The target is a BlaI/MecI/CopY family transcriptional regulator from Bacillota, possibly just one domain of the protein. Its site is a mostly helical surface in the C-terminal half, where hydrophobic side chains lie among polar and charged ones.

Target sequence: MEPIQLMSDSEKEIMEIIWDNGGRIYISELLEAVAEAGREWKRTTVRTFLTRLMEKGLLLGVRQGKNCEYRAAITKEEYLSGQARNFVEEVFDGNVKDLLASLIGPEKLETEEIEQLQSFWEKCREDMQ

Starting design, a 63-residue minibinder: MFSEKIKKILEFALELLENEYNYVMREVREEGYASPEEEELLKQLAESIKFVKEILEEDEEAQ

Modelled complex:
């Protein structure tokens, strides 16, 4: 039961395309879908995102004859369940920064916002005892 | 007071937690009982839901 790895926004867009395509897609179809979504990503950029997703255990590359097909390793529902469980762990560990990072990534967090939330969090935890 | 960004994140977290709670409850109902692991998870989810709701309610009152 390993924690679900966080996805970047770009990685989430790719996984959504794959999940909407029945959980699998060939690279040429993925490039077409990305372009239709308004993204001008080169093939090499898309391949970088795919490699990162495979390293995170969210995606598999499967050879289909002379082509490679990418398959989601987990369903969207399984991913969301993992996020919820990660969040529960952070609530009980009392780590506000990690709690928020589990949902949106640490680079989107501002120090002042974290400190304000930490103050409210500690007050609320005391009230729940 | 939280920024609008933080409130939206907490509201998303609440939706995520409630969906997981409902999912685990559905499995428990189909099985007719909850395993010790499911009971603990449901308790933790319920406590996390209450915690996030308390944070959101405290922020509204502090405005």

The binder meets the site with two helices and its N-terminal loop. All structures and binding effects described here are computed, and none is measured. Changes are always in the binder, and the residues named as their contacts belong to the target.

The first step is Phe2Leu, in the N-terminal loop, where the phenylalanine rests on the target's Leu117 and Phe120. The calculation favors the change, making it the running best. Leucine keeps both contacts, so this hydrophobic patch apparently does not require a ring.

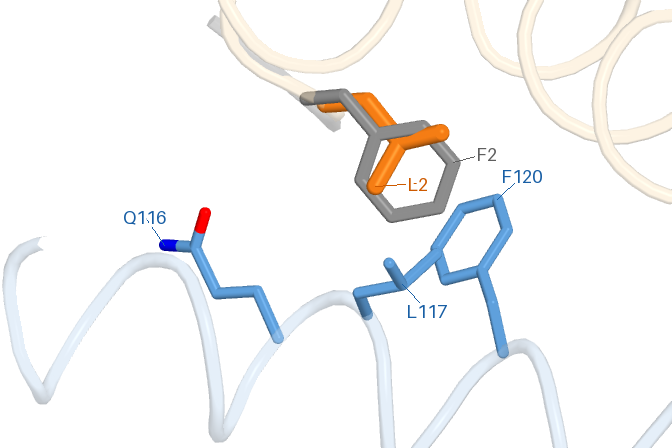
Phe2Leu beside Gln116, Leu117 and Phe120, with the old side chain gray, the new one orange and target residues blue. These views use one predicted model apiece and draw its polar contacts as dashes; the description keeps to bonds found in a majority of the models.

Leu41Trp/Ile55Val alters helix 2, where Leu41 only grazes Arg85 and Ile55 lies against Leu117, Trp121 and Cys124. Predicted affinity rises, and both changes are kept. The tryptophan spreads over Ala84, Arg85 and Val88, while valine gives up Leu117. The broader coverage may outweigh a lost salt bridge between binder Glu20 and target Arg85, though neither change is tested alone.

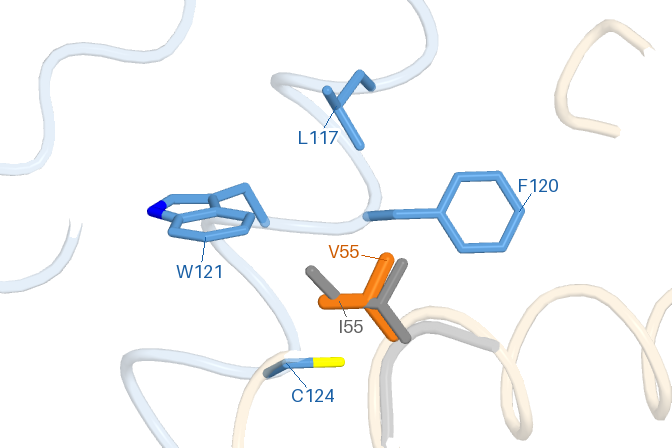
Ile55Val with target Leu117, Phe120, Trp121 and Cys124.

Next comes Ile9Phe/Ala13Leu/Trp41Asp. In helix 1, Ile9 touches Leu103 and Ile104, and Ala13 touches Phe87; Trp41 covers Ala84, Arg85 and Val88. This variant is far less likely to bind, by the model, and is dropped. It has no reliable placement on the target. Crowding in helix 1 or loss of the tryptophan's surface could be responsible.

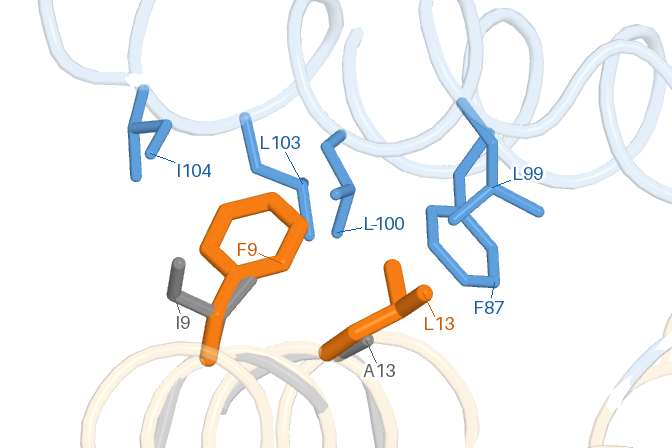
Ile9Phe/Ala13Leu overlaid on the earlier pose, near target Phe87, Leu103 and Ile104.

Phe51Met/Glu58Lys returns to helix 2. Phe51 contacts Val91, Trp121, Cys124, Arg125 and Met128, and Glu58 sits by Phe120, paired with Lys123. The variant scores above the running best in the calculation and replaces it. Methionine retains Trp121, Cys124 and Arg125, and lysine forms a salt bridge with Asp127. A flexible side chain, the new charge pairing or both may account for the gain.

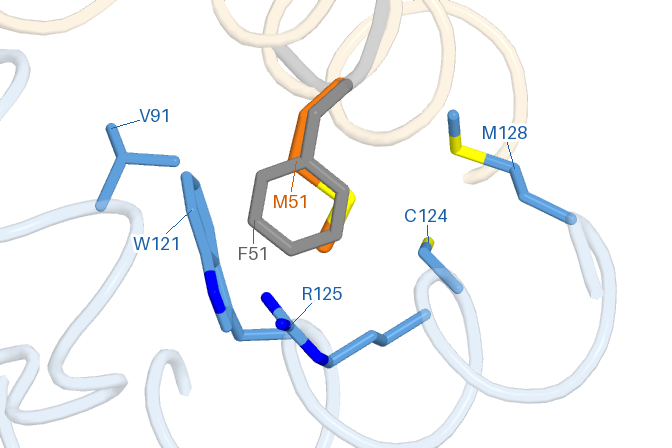
Phe51Met among target Val91, Trp121, Cys124, Arg125 and Met128.

In Met1Ser/Ile9Leu/Tyr23Arg, the terminal methionine brushes Gln116, Ile9 contacts Leu103 and Ile104, and Tyr23 has no lasting partner. The combination is expected to help and is carried forward. Serine remains marginal, leucine keeps the isoleucine's partners, and arginine hydrogen-bonds to Ser81. Binder Ala13 also reaches Leu103. The added bond or a closer fit of helix 1 could explain the result.

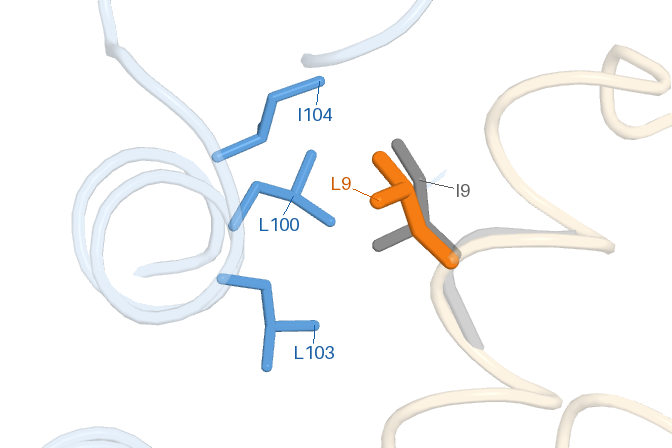
Ile9Leu beside target Leu100, Leu103 and Ile104.

Leu9Glu/Glu20Lys involves two helix 1 residues: Leu9 lies on Leu103 and Ile104, and Glu20 hydrogen-bonds to Ser81 and touches Ala84. Predicted affinity falls sharply, so the running best stands. The model finds no convincing complex. Burying a carboxylate among hydrocarbons is probably costly, and lysine may be repelled by the target's Arg85.

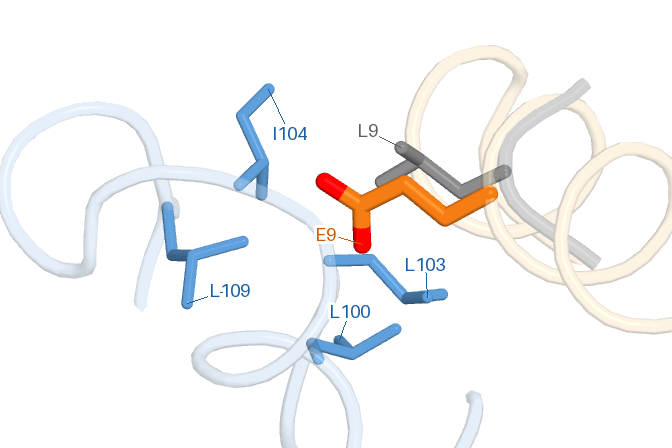
Leu9Glu overlaid on the earlier pose, near target Leu100, Leu103, Ile104 and Leu109.

The next step, Trp41Ile/Lys58Asn, replaces the ring over Ala84, Arg85 and Val88 and the lysine that touches Cys124 and pairs with Asp127. The calculation disfavors it, and it is set aside. Isoleucine reaches only Arg85, and asparagine keeps Cys124 without the salt bridge. Either loss may matter, even though binder Glu20 regains its pairing with Arg85.

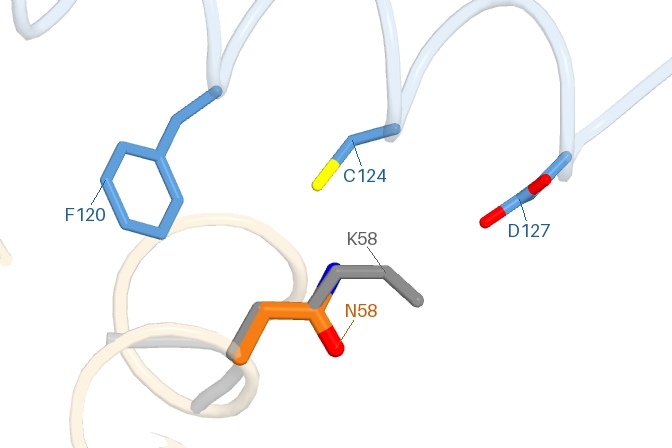
Lys58Asn with target Phe120, Cys124 and Asp127.

With Gln44Leu/Met51Arg, the starting points are a glutamine on Phe92 and a methionine on Trp121, Cys124 and Arg125. Predicted affinity is about level, and the running best is retained. Leucine still touches Phe92. Arginine lies against Trp121 and hydrogen-bonds to its backbone, but approaches the like-charged Arg125, so the effects may cancel.

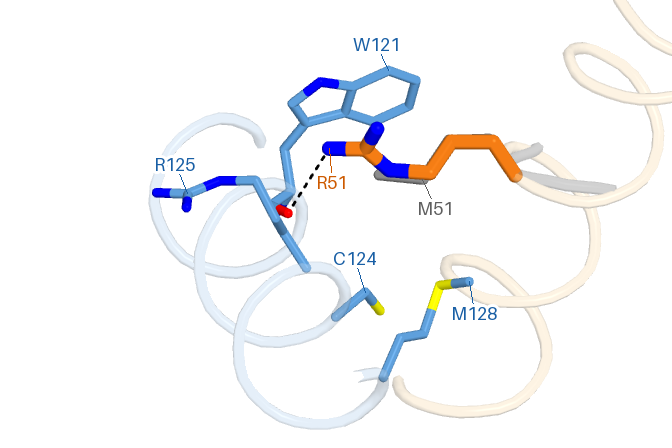
Met51Arg near target Trp121, Cys124, Arg125 and Met128.

Val52Met lengthens a helix 2 side chain that meets Phe87. The change is expected to hurt and is not kept. Methionine holds on to Phe87 and adds Trp121, so the contacts alone do not explain the decline. The space may simply suit a compact residue.

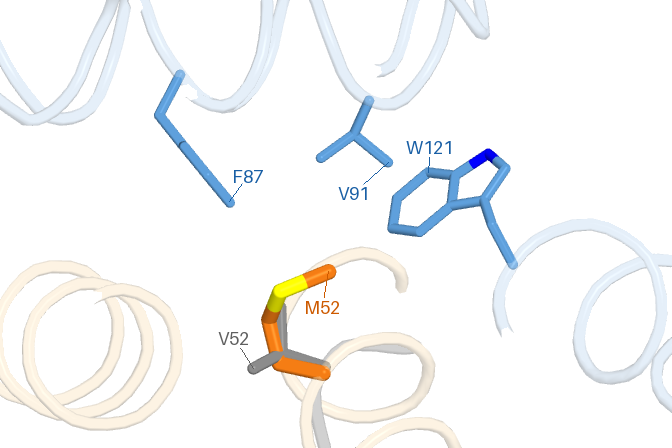
Val52Met beside target Phe87, Val91 and Trp121.

Leu17Asn changes the helix 1 leucine that also rests on Phe87. By the model, binding becomes much less likely, and leucine stays. No dependable pose emerges. A polar amide is probably a poor substitute for leucine against this aromatic ring.

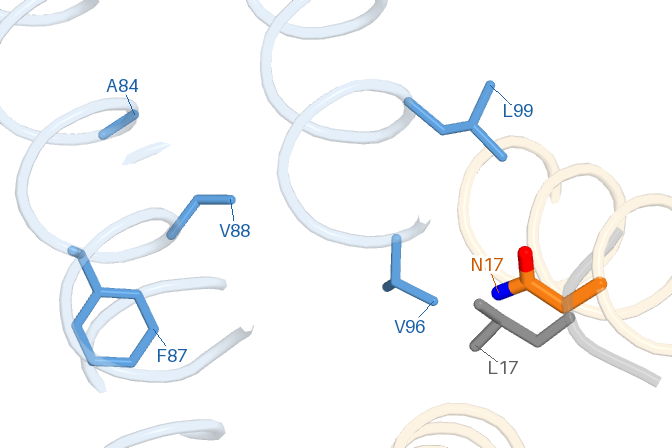
Leu17Asn near target Ala84, Phe87 and Val88.

Leu17Met/Val55Phe revisits that Phe87 contact, along with the valine on Trp121 and Cys124. The pair is strongly disfavored by the calculation and is discarded. Methionine trades Phe87 for Val88, while phenylalanine adds Leu117 and Phe120. Contacts also shift along helix 1, suggesting that the new shapes disturb how the binder sits.

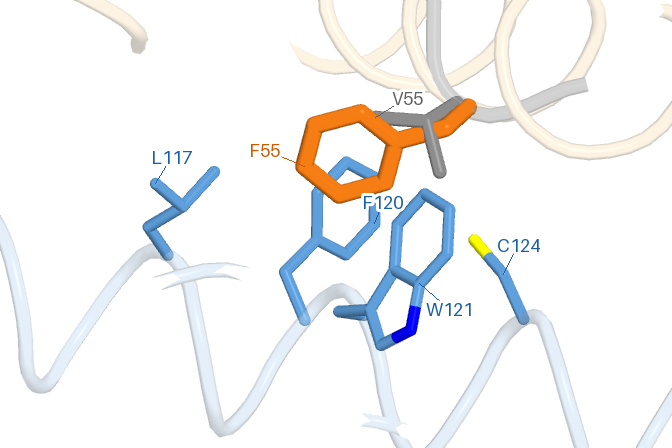
Val55Phe with target Leu117, Phe120, Trp121 and Cys124.

Phe12Met/Trp41Arg swaps an aromatic residue in each helix: Phe12 touches Gln83 and Leu103, and Trp41 covers Ala84, Arg85 and Val88. The computed result scores far below the running best, which is unchanged. Methionine finds no steady partner, and arginine puts its positive charge near Arg85. Lost packing and repulsion are both plausible causes.

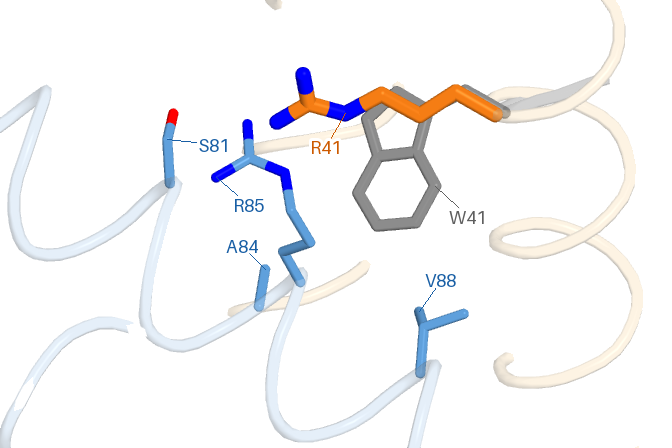
Trp41Arg beside target Ser81, Ala84, Arg85 and Val88.

Ser48Phe enlarges a helix 2 residue that sits against Val91. Predicted affinity falls steeply, and serine is retained. The ring reaches Phe87, Val88, Val91 and Trp121, but binder Phe12 loses Gln83 and binder Gln44 loses Phe92. The added bulk may wedge the surfaces apart.

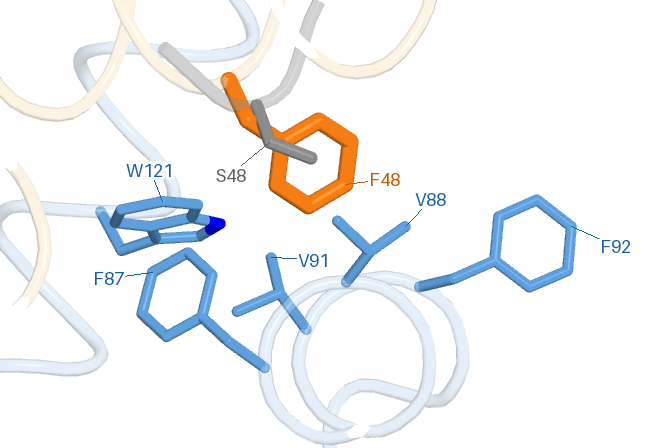
Ser48Phe among target Phe87, Val88, Val91, Phe92 and Trp121.

Glu20Arg reverses the charge of the residue that hydrogen-bonds to Ser81 and touches Ala84. It is expected to hurt badly and is not adopted. The model cannot place the binder with confidence. Together with the earlier lysine variant, this suggests that positive charge is unwelcome here, perhaps because the target's Arg85 is close.

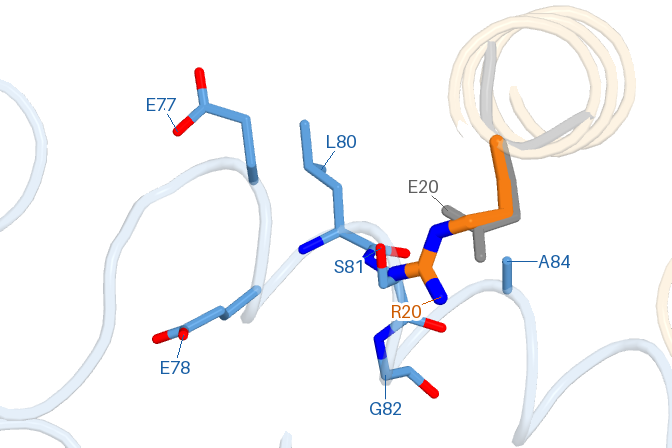
Glu20Arg overlaid on the earlier pose, near target Leu80, Ser81 and Ala84.

In Arg23Tyr/Asp59Leu, the arginine's partner is Ser81, through a hydrogen bond, and the helix 2 aspartate lies against Phe120. The calculation disfavors the pair, leaving the running best in place. Tyrosine touches Glu77 instead, and leucine stays on Phe120. Binder Leu2 also slips from Gln116, Leu117 and Phe120 to Glu113, which may matter as much as the missing bond.

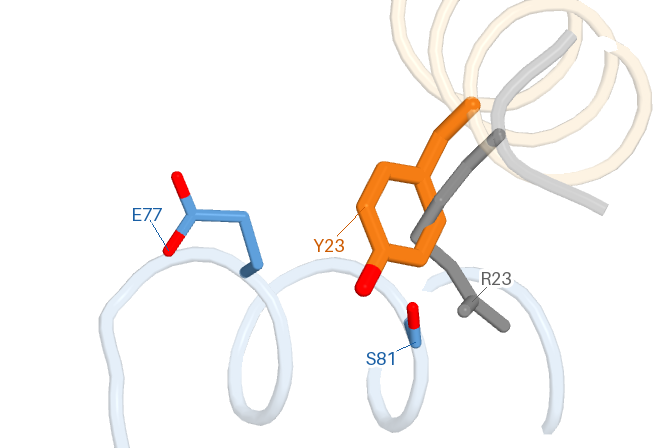
Arg23Tyr with target Glu77 and Ser81.

Leu2Pro/Lys58Met acts near both ends of the binder, where Leu2 contacts Gln116, Leu117 and Phe120, and Lys58 touches Cys124 and pairs with Asp127. The variant is much less likely to bind, by the model, and is dropped. Proline merely skims Glu113, and methionine lies on Phe120 with no charge to offer Asp127. Binder Lys5 loses its salt bridge to Glu113 too, so weakened hydrophobic and ionic contacts may both contribute.

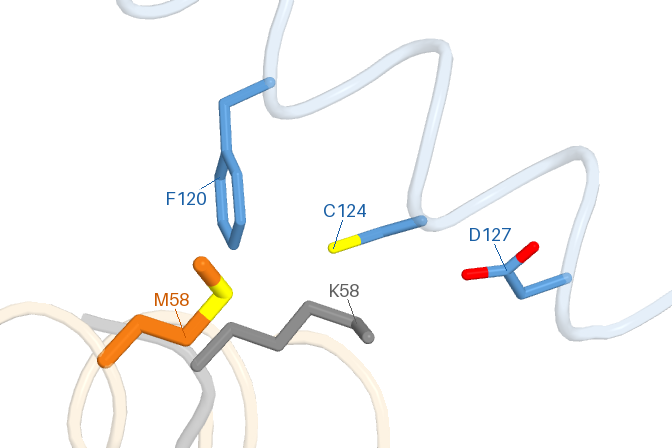
Lys58Met near target Phe120, Cys124 and Asp127.

Leu2Gln/Ile6Leu changes the same loop leucine on Gln116, Leu117 and Phe120, plus the helix 1 isoleucine on Leu100, Glu113 and Leu117. In the calculation it scores far below the running best and is not kept. Glutamine touches only Glu113, and the new leucine only Leu117. Reduced cover of the hydrophobic patch is a likely reason, though the two changes cannot be separated.

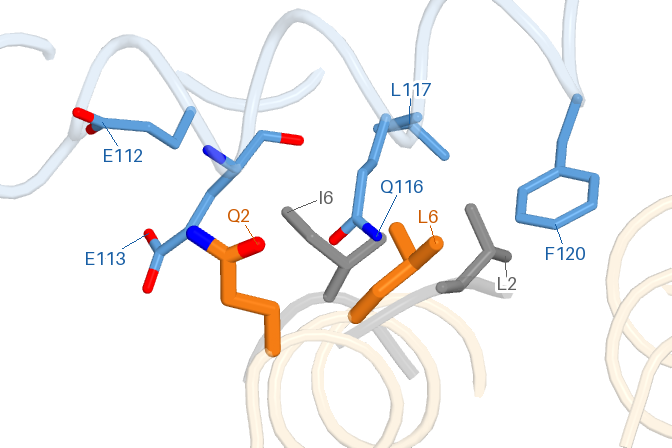
Leu2Gln/Ile6Leu near target Glu113, Gln116, Leu117 and Phe120, with the old binder overlaid on the new pose.

The best design overall carries Met1Ser/Phe2Leu/Ile9Leu/Tyr23Arg/Leu41Trp/Phe51Met/Ile55Val/Glu58Lys. It is predicted to bind far better than the starting design, with a confidently modelled interface.

Final sequence: SLSEKIKKLLEFALELLENEYNRVMREVREEGYASPEEEEWLKQLAESIKMVKEVLEKDEEAQ

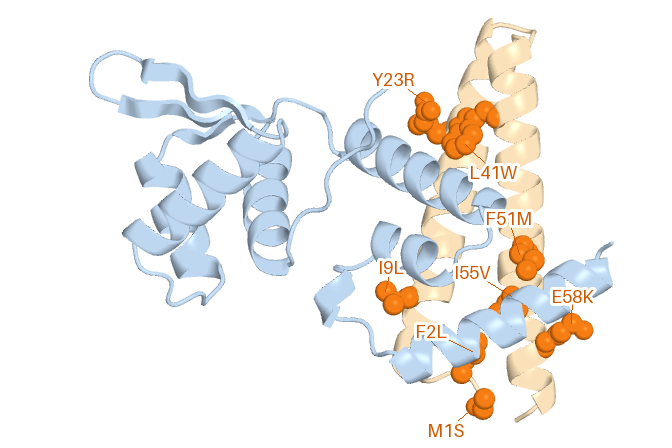
The final complex, with the target pale blue, the binder pale orange and side chains that differ from the start as orange spheres.

Against this target, the predictions favor hydrophobic side chains of closely matched size. Leucine at binder position 2 and isoleucine at 6 cover the Leu117 patch, Leu9 and Phe12 meet Leu103, and Leu17 and Val52 meet Phe87. A broad tryptophan at 41 spans Ala84, Arg85 and Val88, while Met51 and Val55 lie on Trp121 and Cys124. Among polar contacts, the favored design places Glu20 and Arg23 at the target's Ser81, Lys5 at Glu113 and Lys58 at Asp127. Several of these preferences rest on combined changes or on contacts alone, so their individual value is uncertain.

The clearest things to avoid, each shown by a single change, are arginine at 20, a polar amide at 17, a bulky ring at 48 and, less severely, a longer side chain at 52. Combined changes also argue against polar or charged residues at 2, 9 and 41, and against extra bulk at 55. Touching more of the target does not by itself raise predicted affinity; the side chain apparently has to fit without displacing its neighbors.